# Design review: a minibinder against a Pseudomonadaceae DUF2384 domain-containing protein

Target sequence: MSEQERLKRINSGFEVVWLSSTKSAFEVDASVIGDLANLSVRTISTREKDNSPLDLTTSERLDRLAYLAVLARSVFECSSAAKEWMVAPNESLGGAAPFHLCKTELGGRQARRALLAIEWGGVV

Starting binder, 64 residues: MSEEEKIRLMEENLVKIYELKESGNAEELLNFGRRLGIEPEIDPFTPEGIREIKRKFKEKLRAA

Predicted structure:
Amino acid sequence: MSEQERLKRINSGFEVVWLSSTKSAFEVDASVIGDLANLSVRTISTREKDNSPLDLTTSERLDRLAYLAVLARSVFECSSAAKEWMVAPNESLGGAAPFHLCKTELGGRQARRALLAIEWGGVV
Amino acid sequence: MSEEEKIRLMEENLVKIYELKESGNAEELLNFGRRLGIEPEIDPFTPEGIREIKRKFKEKLRAA
Repeated sequence: MSEQERLKRINSGFEVVWLSSTKSAFEVDASVIGDLANLSVRTISTREKDNSPLDLTTSERLDRLAYLAVLARSVFECSSAAKEWMVAPNESLGGAAPFHLCKTELGGRQARRALLAIEWGGVV
Repeated sequence: MSEEEKIRLMEENLVKIYELKESGNAEELLNFGRRLGIEPEIDPFTPEGIREIKRKFKEKLRAA
């Protein structure tokens, strides 16, 4: 996906279905998705019913997460291995899971750099 | 070419390789490899073919 297409999706607001898709793809609890989106489980349920677009902050977080997932799948060449890396606490990342690092731009950058170090032949 | 430029190109190519693989567009994936100066010997839609493209690209970056 081009940077222009990513910007358009972010600025339009991600569709709420992305929250349920993320929950299923990473096998995380609803509370984890609520923390990512900074929304209560109740508010998420309401938005799922009326399909309201997600706000800018949540949309940027989902974009960073989707980008990181693509990069991880390319690095590991295995969807299950990429998922495990994304959700597991990582000592080289200060004990944070890469999934949770995507809540901030700096955290997302740290996670991407860790993947590139793995691919280039470094140990993370 | 600086190490930072090599790292940036590696990230861009990793994302592109995955996107082309998922699209199922064999001609575009082969053309991408050829633009990198790579002629795959293995079907690029296999895990082995993807690994070949990645390995050869890294070799070219290290030589630059």

The site is mostly helical and draws on two stretches of the target, Tyr67 to Glu77 and Arg112 to Trp120. Binder helix 1 lies across both, while helix 3 brings basic side chains to target Glu77 and Glu119 and rests against target Trp120.

Every structure and binding effect described here is computed rather than measured. Each variant is built on, and compared with, the best design so far, called the parent.

## The contacts of helices 1 and 3

The predicted verdict on aspartate in place of Arg8, with phenylalanine in place of Lys54, is greatly reduced binding. No reliable complex emerges. Arg8 has no steady partner, but Lys54 hydrogen-bonds to the backbone of target Ser74 and Val75 and forms salt bridges with target Glu77 and Glu119. Phenylalanine can do neither, which makes it the likelier cause, although the two effects are not separated.

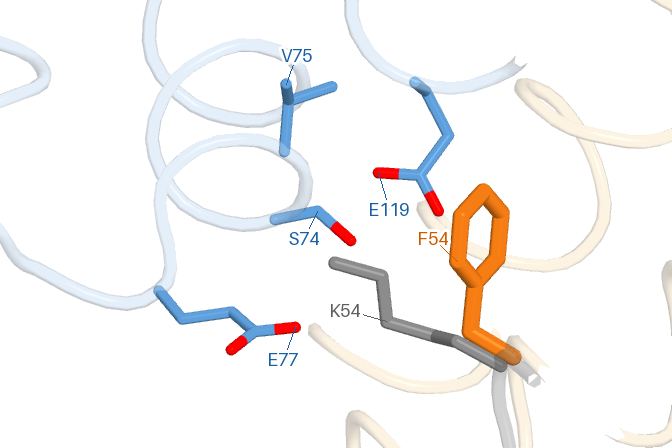
Phenylalanine in place of Lys54, overlaid on the parent's pose, with the old side chain gray, the new one orange, and target Ser74, Val75, Glu77 and Glu119 blue. Throughout, dashed lines are the polar contacts of just the one model drawn; some don't hold up in repeat predictions, and the text doesn't count them.

For the variant with leucine in place of Glu11 and threonine in place of Tyr18, predicted affinity declines steeply. In the parent, Glu11 hydrogen-bonds to target Tyr67 and pairs with target Arg112, while Tyr18 lies against target Val70, Arg73 and Ser74. Leucine has no polar group and threonine has little reach, so either could explain why the binder cannot be placed with confidence.

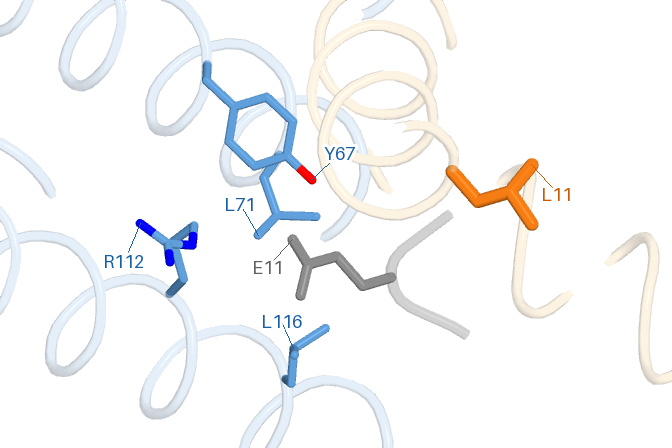
Leucine in place of Glu11, overlaid on the parent's pose, with target Tyr67, Leu71, Arg112 and Leu116.

Carrying arginine in place of Glu3 and isoleucine in place of Met10, the binder is expected to interact far more weakly than the parent. Its placement becomes uncertain. Glu3 only grazes target Trp120, whereas Met10 fits against target Leu116, Glu119 and Trp120. Branched isoleucine may fit there less well than flexible methionine, though the charge reversal could contribute.

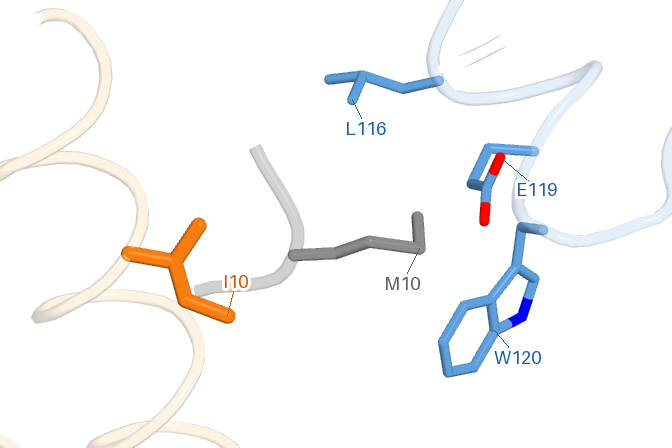
Isoleucine in place of Met10, overlaid on the parent's pose, with target Leu116, Glu119 and Trp120.

Arginine in place of Leu14, with alanine in place of Arg51, is a large predicted setback. No convincing bound arrangement remains. The first substitution puts a charge where leucine meets target Leu71, Ser74 and Glu119, and the second removes a salt bridge to target Glu77. Both are plausible costs.

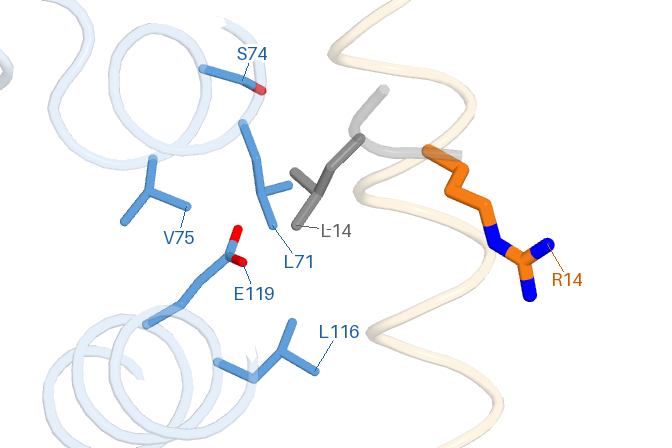
Arginine in place of Leu14, with target Leu71, Ser74, Val75, Leu116 and Glu119.

## The far end of helix 1, and helix 2

The computed verdict on glutamate in place of Tyr18 is much weaker binding. The complex is no longer well defined, which suggests that this parent depends on the ring's packing against target Val70, Arg73 and Ser74.

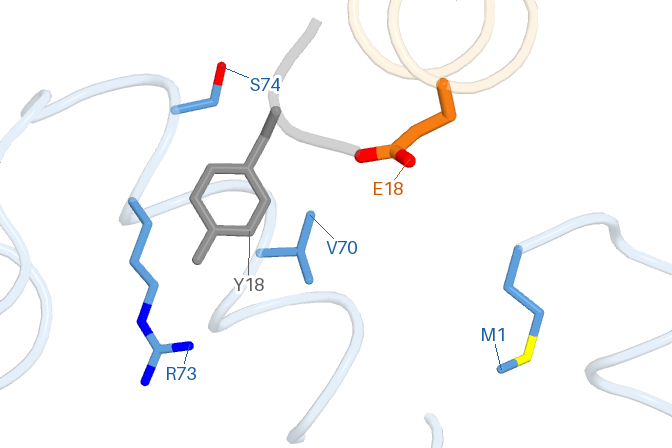
Glutamate in place of Tyr18, overlaid on the parent's pose, with target Val70, Arg73 and Ser74.

With asparagine in place of Glu19 and lysine in place of Arg34, modelled affinity falls sharply. Glu19 hydrogen-bonds to the backbone of target Met1, and Arg34 has no steady target contact. These sparse contacts do not explain why two mild changes leave no dependable pose.

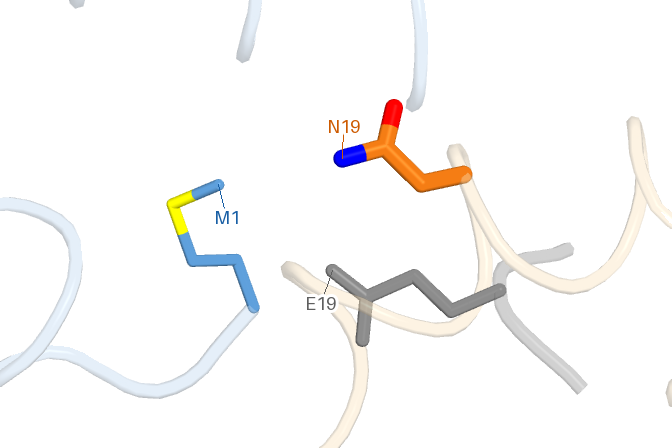
Asparagine in place of Glu19, overlaid on the parent's pose, with target Met1.

Carrying isoleucine in place of Phe32, the binder forms a far weaker predicted interaction than the parent. Its position on the target is unresolved, although this helix 2 residue has no regular contact to lose. The ring may instead support the binder's own fold.

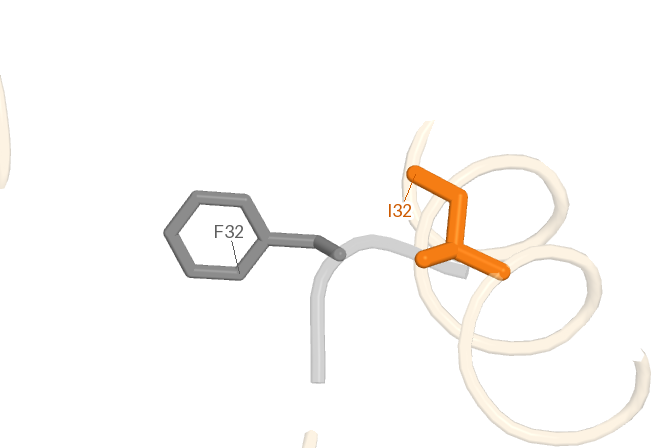
Isoleucine in place of Phe32, overlaid on the parent's pose, with no target residue close enough to draw.

## The binding face of helix 1

Phenylalanine in place of Met10 is a major computed setback. No credible complex results. Since the isoleucine variant also fares badly, the space beside target Leu116, Glu119 and Trp120 seems to need methionine's slender shape as well as its hydrophobicity.

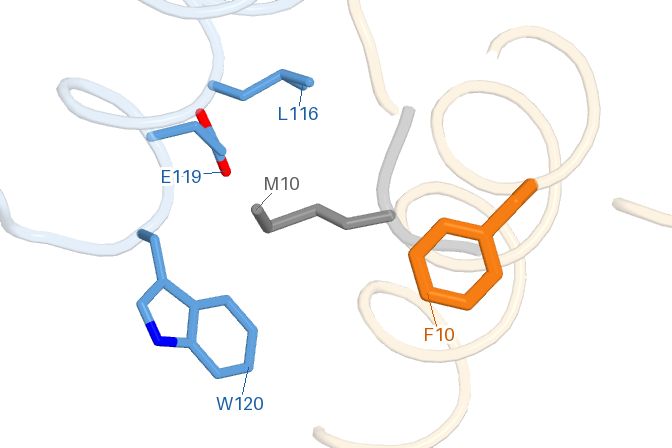
Phenylalanine in place of Met10, overlaid on the parent's pose, with target Leu116, Glu119 and Trp120.

The verdict on glutamine in place of Glu11 is a severe loss of predicted binding. Glutamine keeps the size and could still hydrogen-bond to target Tyr67, yet the binder no longer docks reliably. This points to the negative charge, and its salt bridge with target Arg112, as the important feature.

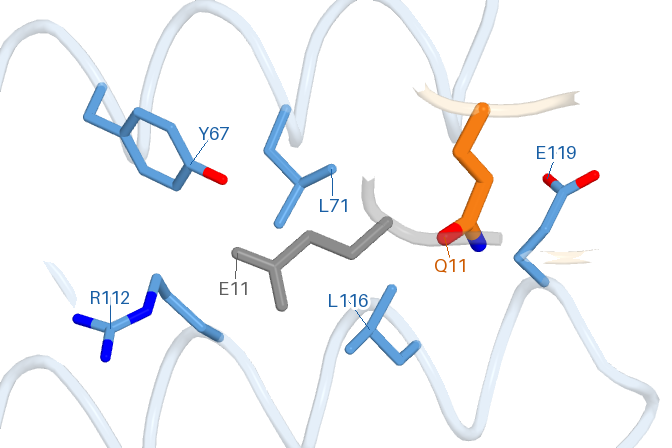
Glutamine in place of Glu11, overlaid on the parent's pose, with target Tyr67, Leu71, Arg112 and Leu116.

For the variant with arginine in place of Glu19, predicted affinity improves. Arginine also hydrogen-bonds to the backbone of target Met1 and adds packing against that residue. This may outweigh the packing lost between binder Leu14 and target Ser74, and between binder Arg51 and target Glu77. The variant becomes the parent.

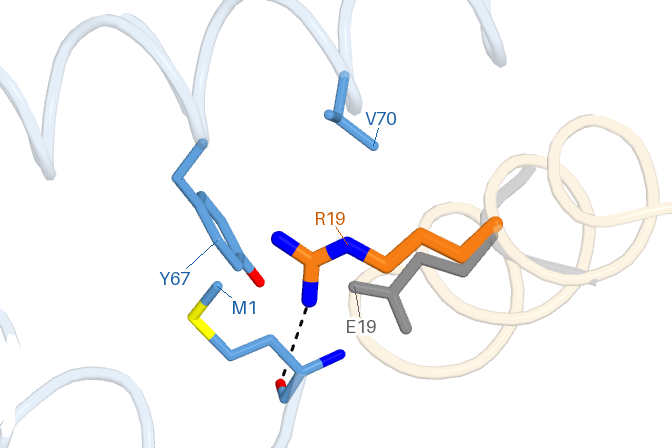
Arginine in place of Glu19, with target Met1, Tyr67 and Val70.

## Helices 3 and 2

Carrying tyrosine in place of Lys58, the binder is expected to hold the target more weakly than the parent does. Lysine forms a salt bridge with target Glu119 and leans on target Trp120. Tyrosine instead hydrogen-bonds to that glutamate and packs against it and target Val123, apparently a poor exchange for the charge pair. Binder Glu11 also loses packing, and binder Arg62 loses its hydrogen bond to the target backbone.

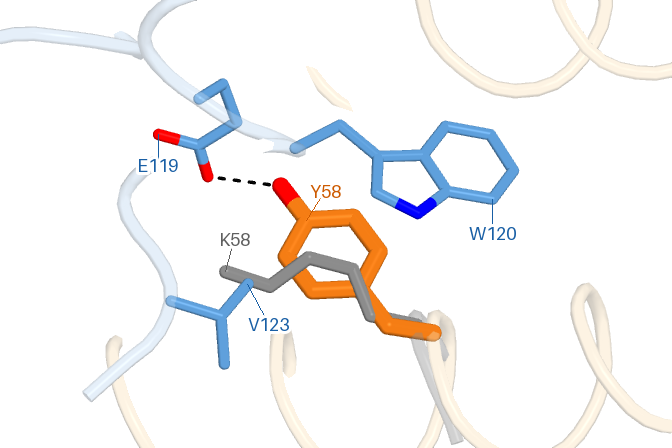
Tyrosine in place of Lys58, with target Glu119, Trp120 and Val123.

Alanine in place of Gly33 is a large predicted improvement. Neither residue makes steady contact with the target, but alanine favors a helix more than glycine does and may stabilize helix 2. Binder Glu3, Lys6 and Ile7 gain contacts with target Trp120, while binder Leu14 and Val15 lose some around target Val70, Leu71 and Ser74. Ala33 is carried forward alongside Arg19.

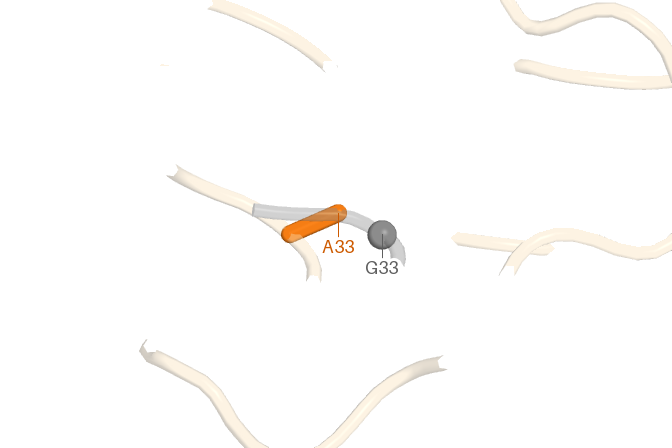
Alanine in place of Gly33, with the old binder overlaid on the new pose and no target residue close enough to draw.

## Along helix 1

The computed verdict on glutamate in place of both Ile7 and Tyr18 is essentially unchanged binding. Position 7 gives up packing against target Leu116 and Trp120 and only brushes the surface. Glu18 keeps the contacts with target Arg73 and Ser74 and adds target Val70. A loss at one position may offset a gain at the other, and neither substitution is kept.

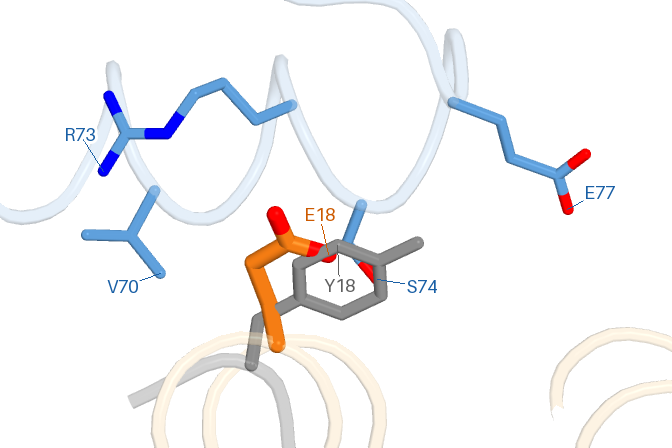
Glutamate in place of Tyr18, with target Val70, Arg73, Ser74 and Glu77.

With isoleucine in place of Glu11 and methionine in place of Arg19, predicted affinity drops a long way. Isoleucine preserves the packing but loses the hydrogen bond to target Tyr67 and the salt bridge to target Arg112. Met19 scarcely reaches target Val70, against which arginine rests. The glutamine result suggests that position 11 is the larger cost.

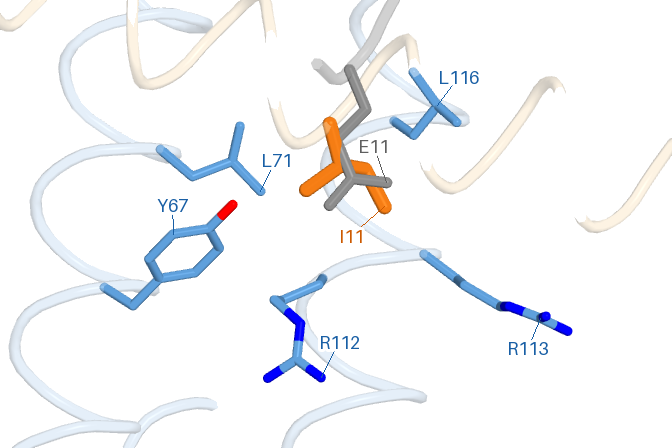
Isoleucine in place of Glu11, with target Tyr67, Leu71, Arg112, Arg113 and Leu116.

Carrying glutamate in place of both Tyr18 and Arg19, the binder forms a stronger predicted interaction than the parent. Glu18 lies against target Val70, Arg73 and Ser74. Restoring Glu19 recovers the hydrogen bond to the backbone of target Met1 and removes a positive charge near target Arg6. Acidic residues plausibly suit this arginine-flanked patch, and both pass into the new parent. This design differs from the earlier, poorly scoring Glu18 single variant only by Ala33, so tolerance at position 18 appears to depend on helix 2.

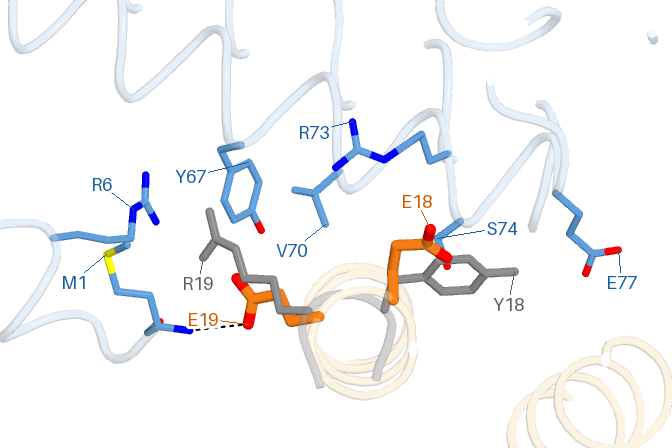
Glutamate in place of Tyr18 and Arg19, with target residues including Met1, Arg6, Val70, Arg73 and Ser74.

Lysine in place of Leu14 is a heavy predicted setback. Leucine sits against target Leu71 and Glu119, and its replacement leaves no trustworthy pose. As in the Arg14 variant, burying a charge probably costs more than the nearby glutamate can repay.

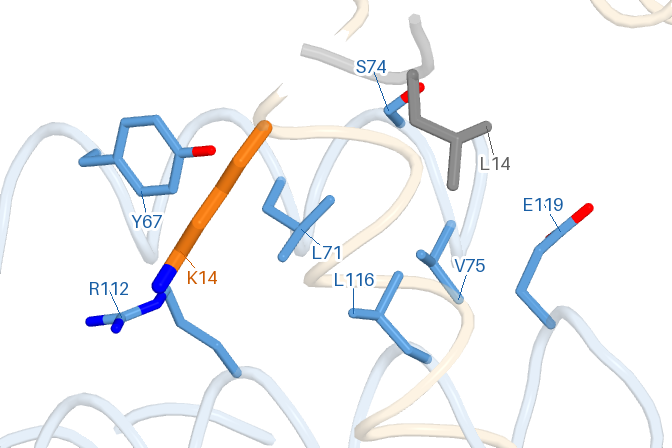
Lysine in place of Leu14, overlaid on the parent's pose, with target residues including Leu71, Ser74 and Glu119.

## The charged contacts of helices 3 and 1

The predicted verdict on arginine in place of Lys54, with lysine in place of Arg62, is much poorer binding. Arg54 loses the hydrogen bond to the side chain of target Ser74, but keeps the one to its backbone and pairs with target Glu119 as well as Glu77. Lys62 reproduces arginine's contacts with target Trp120. These modest differences do not account for so large a loss.

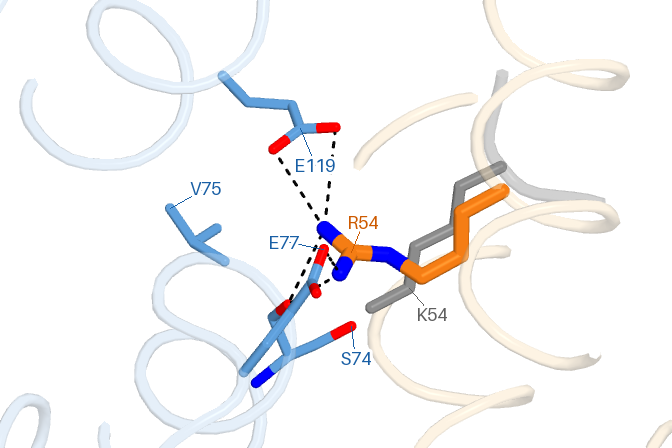
Arginine in place of Lys54, with target Ser74, Val75, Glu77 and Glu119.

For leucine in place of Glu11, now on its own, computed affinity declines drastically. Even with Ala33 present, the binder finds no settled position. Like glutamine and isoleucine, leucine cannot form the salt bridge with target Arg112, which is the likely common cause.

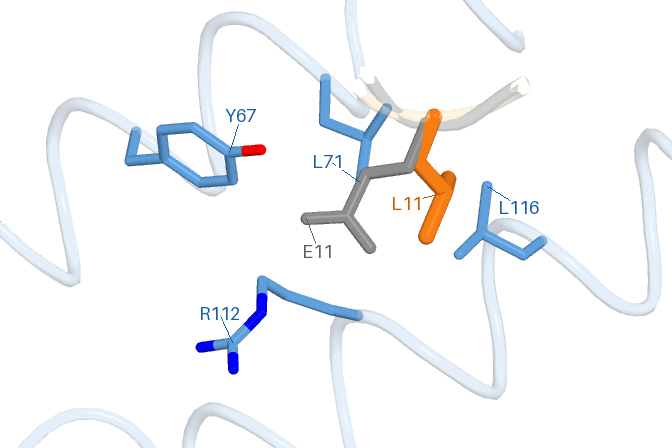
Leucine in place of Glu11, overlaid on the parent's pose, with target Tyr67, Leu71, Arg112 and Leu116.

Carrying aspartate in place of Arg62, the binder forms a predicted interaction that roughly matches the parent's. Arginine packs against target Trp120 and hydrogen-bonds to its backbone, whereas aspartate makes only glancing contact. Those interactions therefore seem dispensable, which casts suspicion on Arg54 in the earlier pair. The parent is retained.

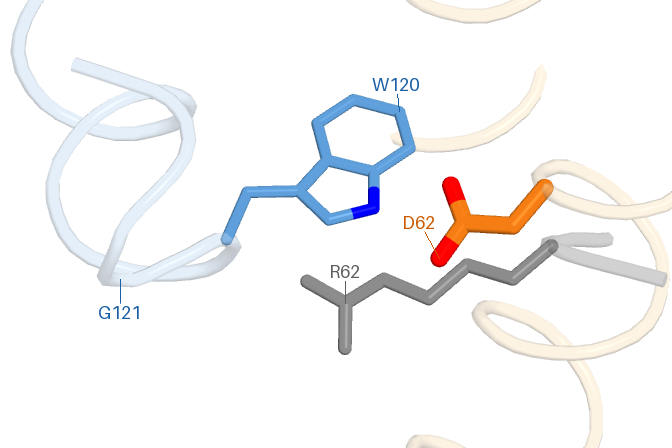
Aspartate in place of Arg62, with target Trp120 and Gly121.

## The whole interface

The best design has glutamate in place of Tyr18 and alanine in place of Gly33, and its predicted binding is far better than that of the start.

Final sequence: MSEEEKIRLMEENLVKIEELKESGNAEELLNFARRLGIEPEIDPFTPEGIREIKRKFKEKLRAA

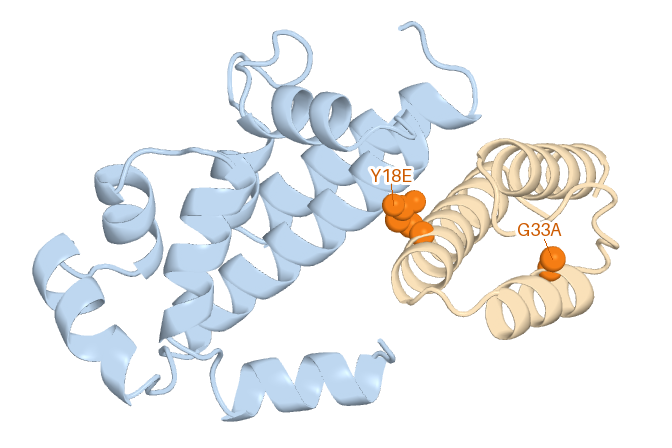
The final complex, with the target pale blue, the binder pale orange, and the changed side chains, Glu18 and Ala33, as orange spheres.

On helix 1, the predictions favor glutamate at position 11 to engage target Tyr67 and Arg112, flanked by flexible Met10 and nonpolar Leu14. On helix 3, they favor Lys58 opposite target Glu119 and probably Lys54 beside target Ser74 and Glu77, although position 54 is only ever changed together with another. Behind the interface, they prefer aromatic Phe32 and helix-forming Ala33. With that alanine present, glutamates at positions 18 and 19 do well as a pair, and position 62 tolerates a reversed charge.

The predictions argue against neutralizing position 11, putting a positive charge at 14, placing a ring at 10 or 58, or treating helix 2 as free to change because it lies away from the target.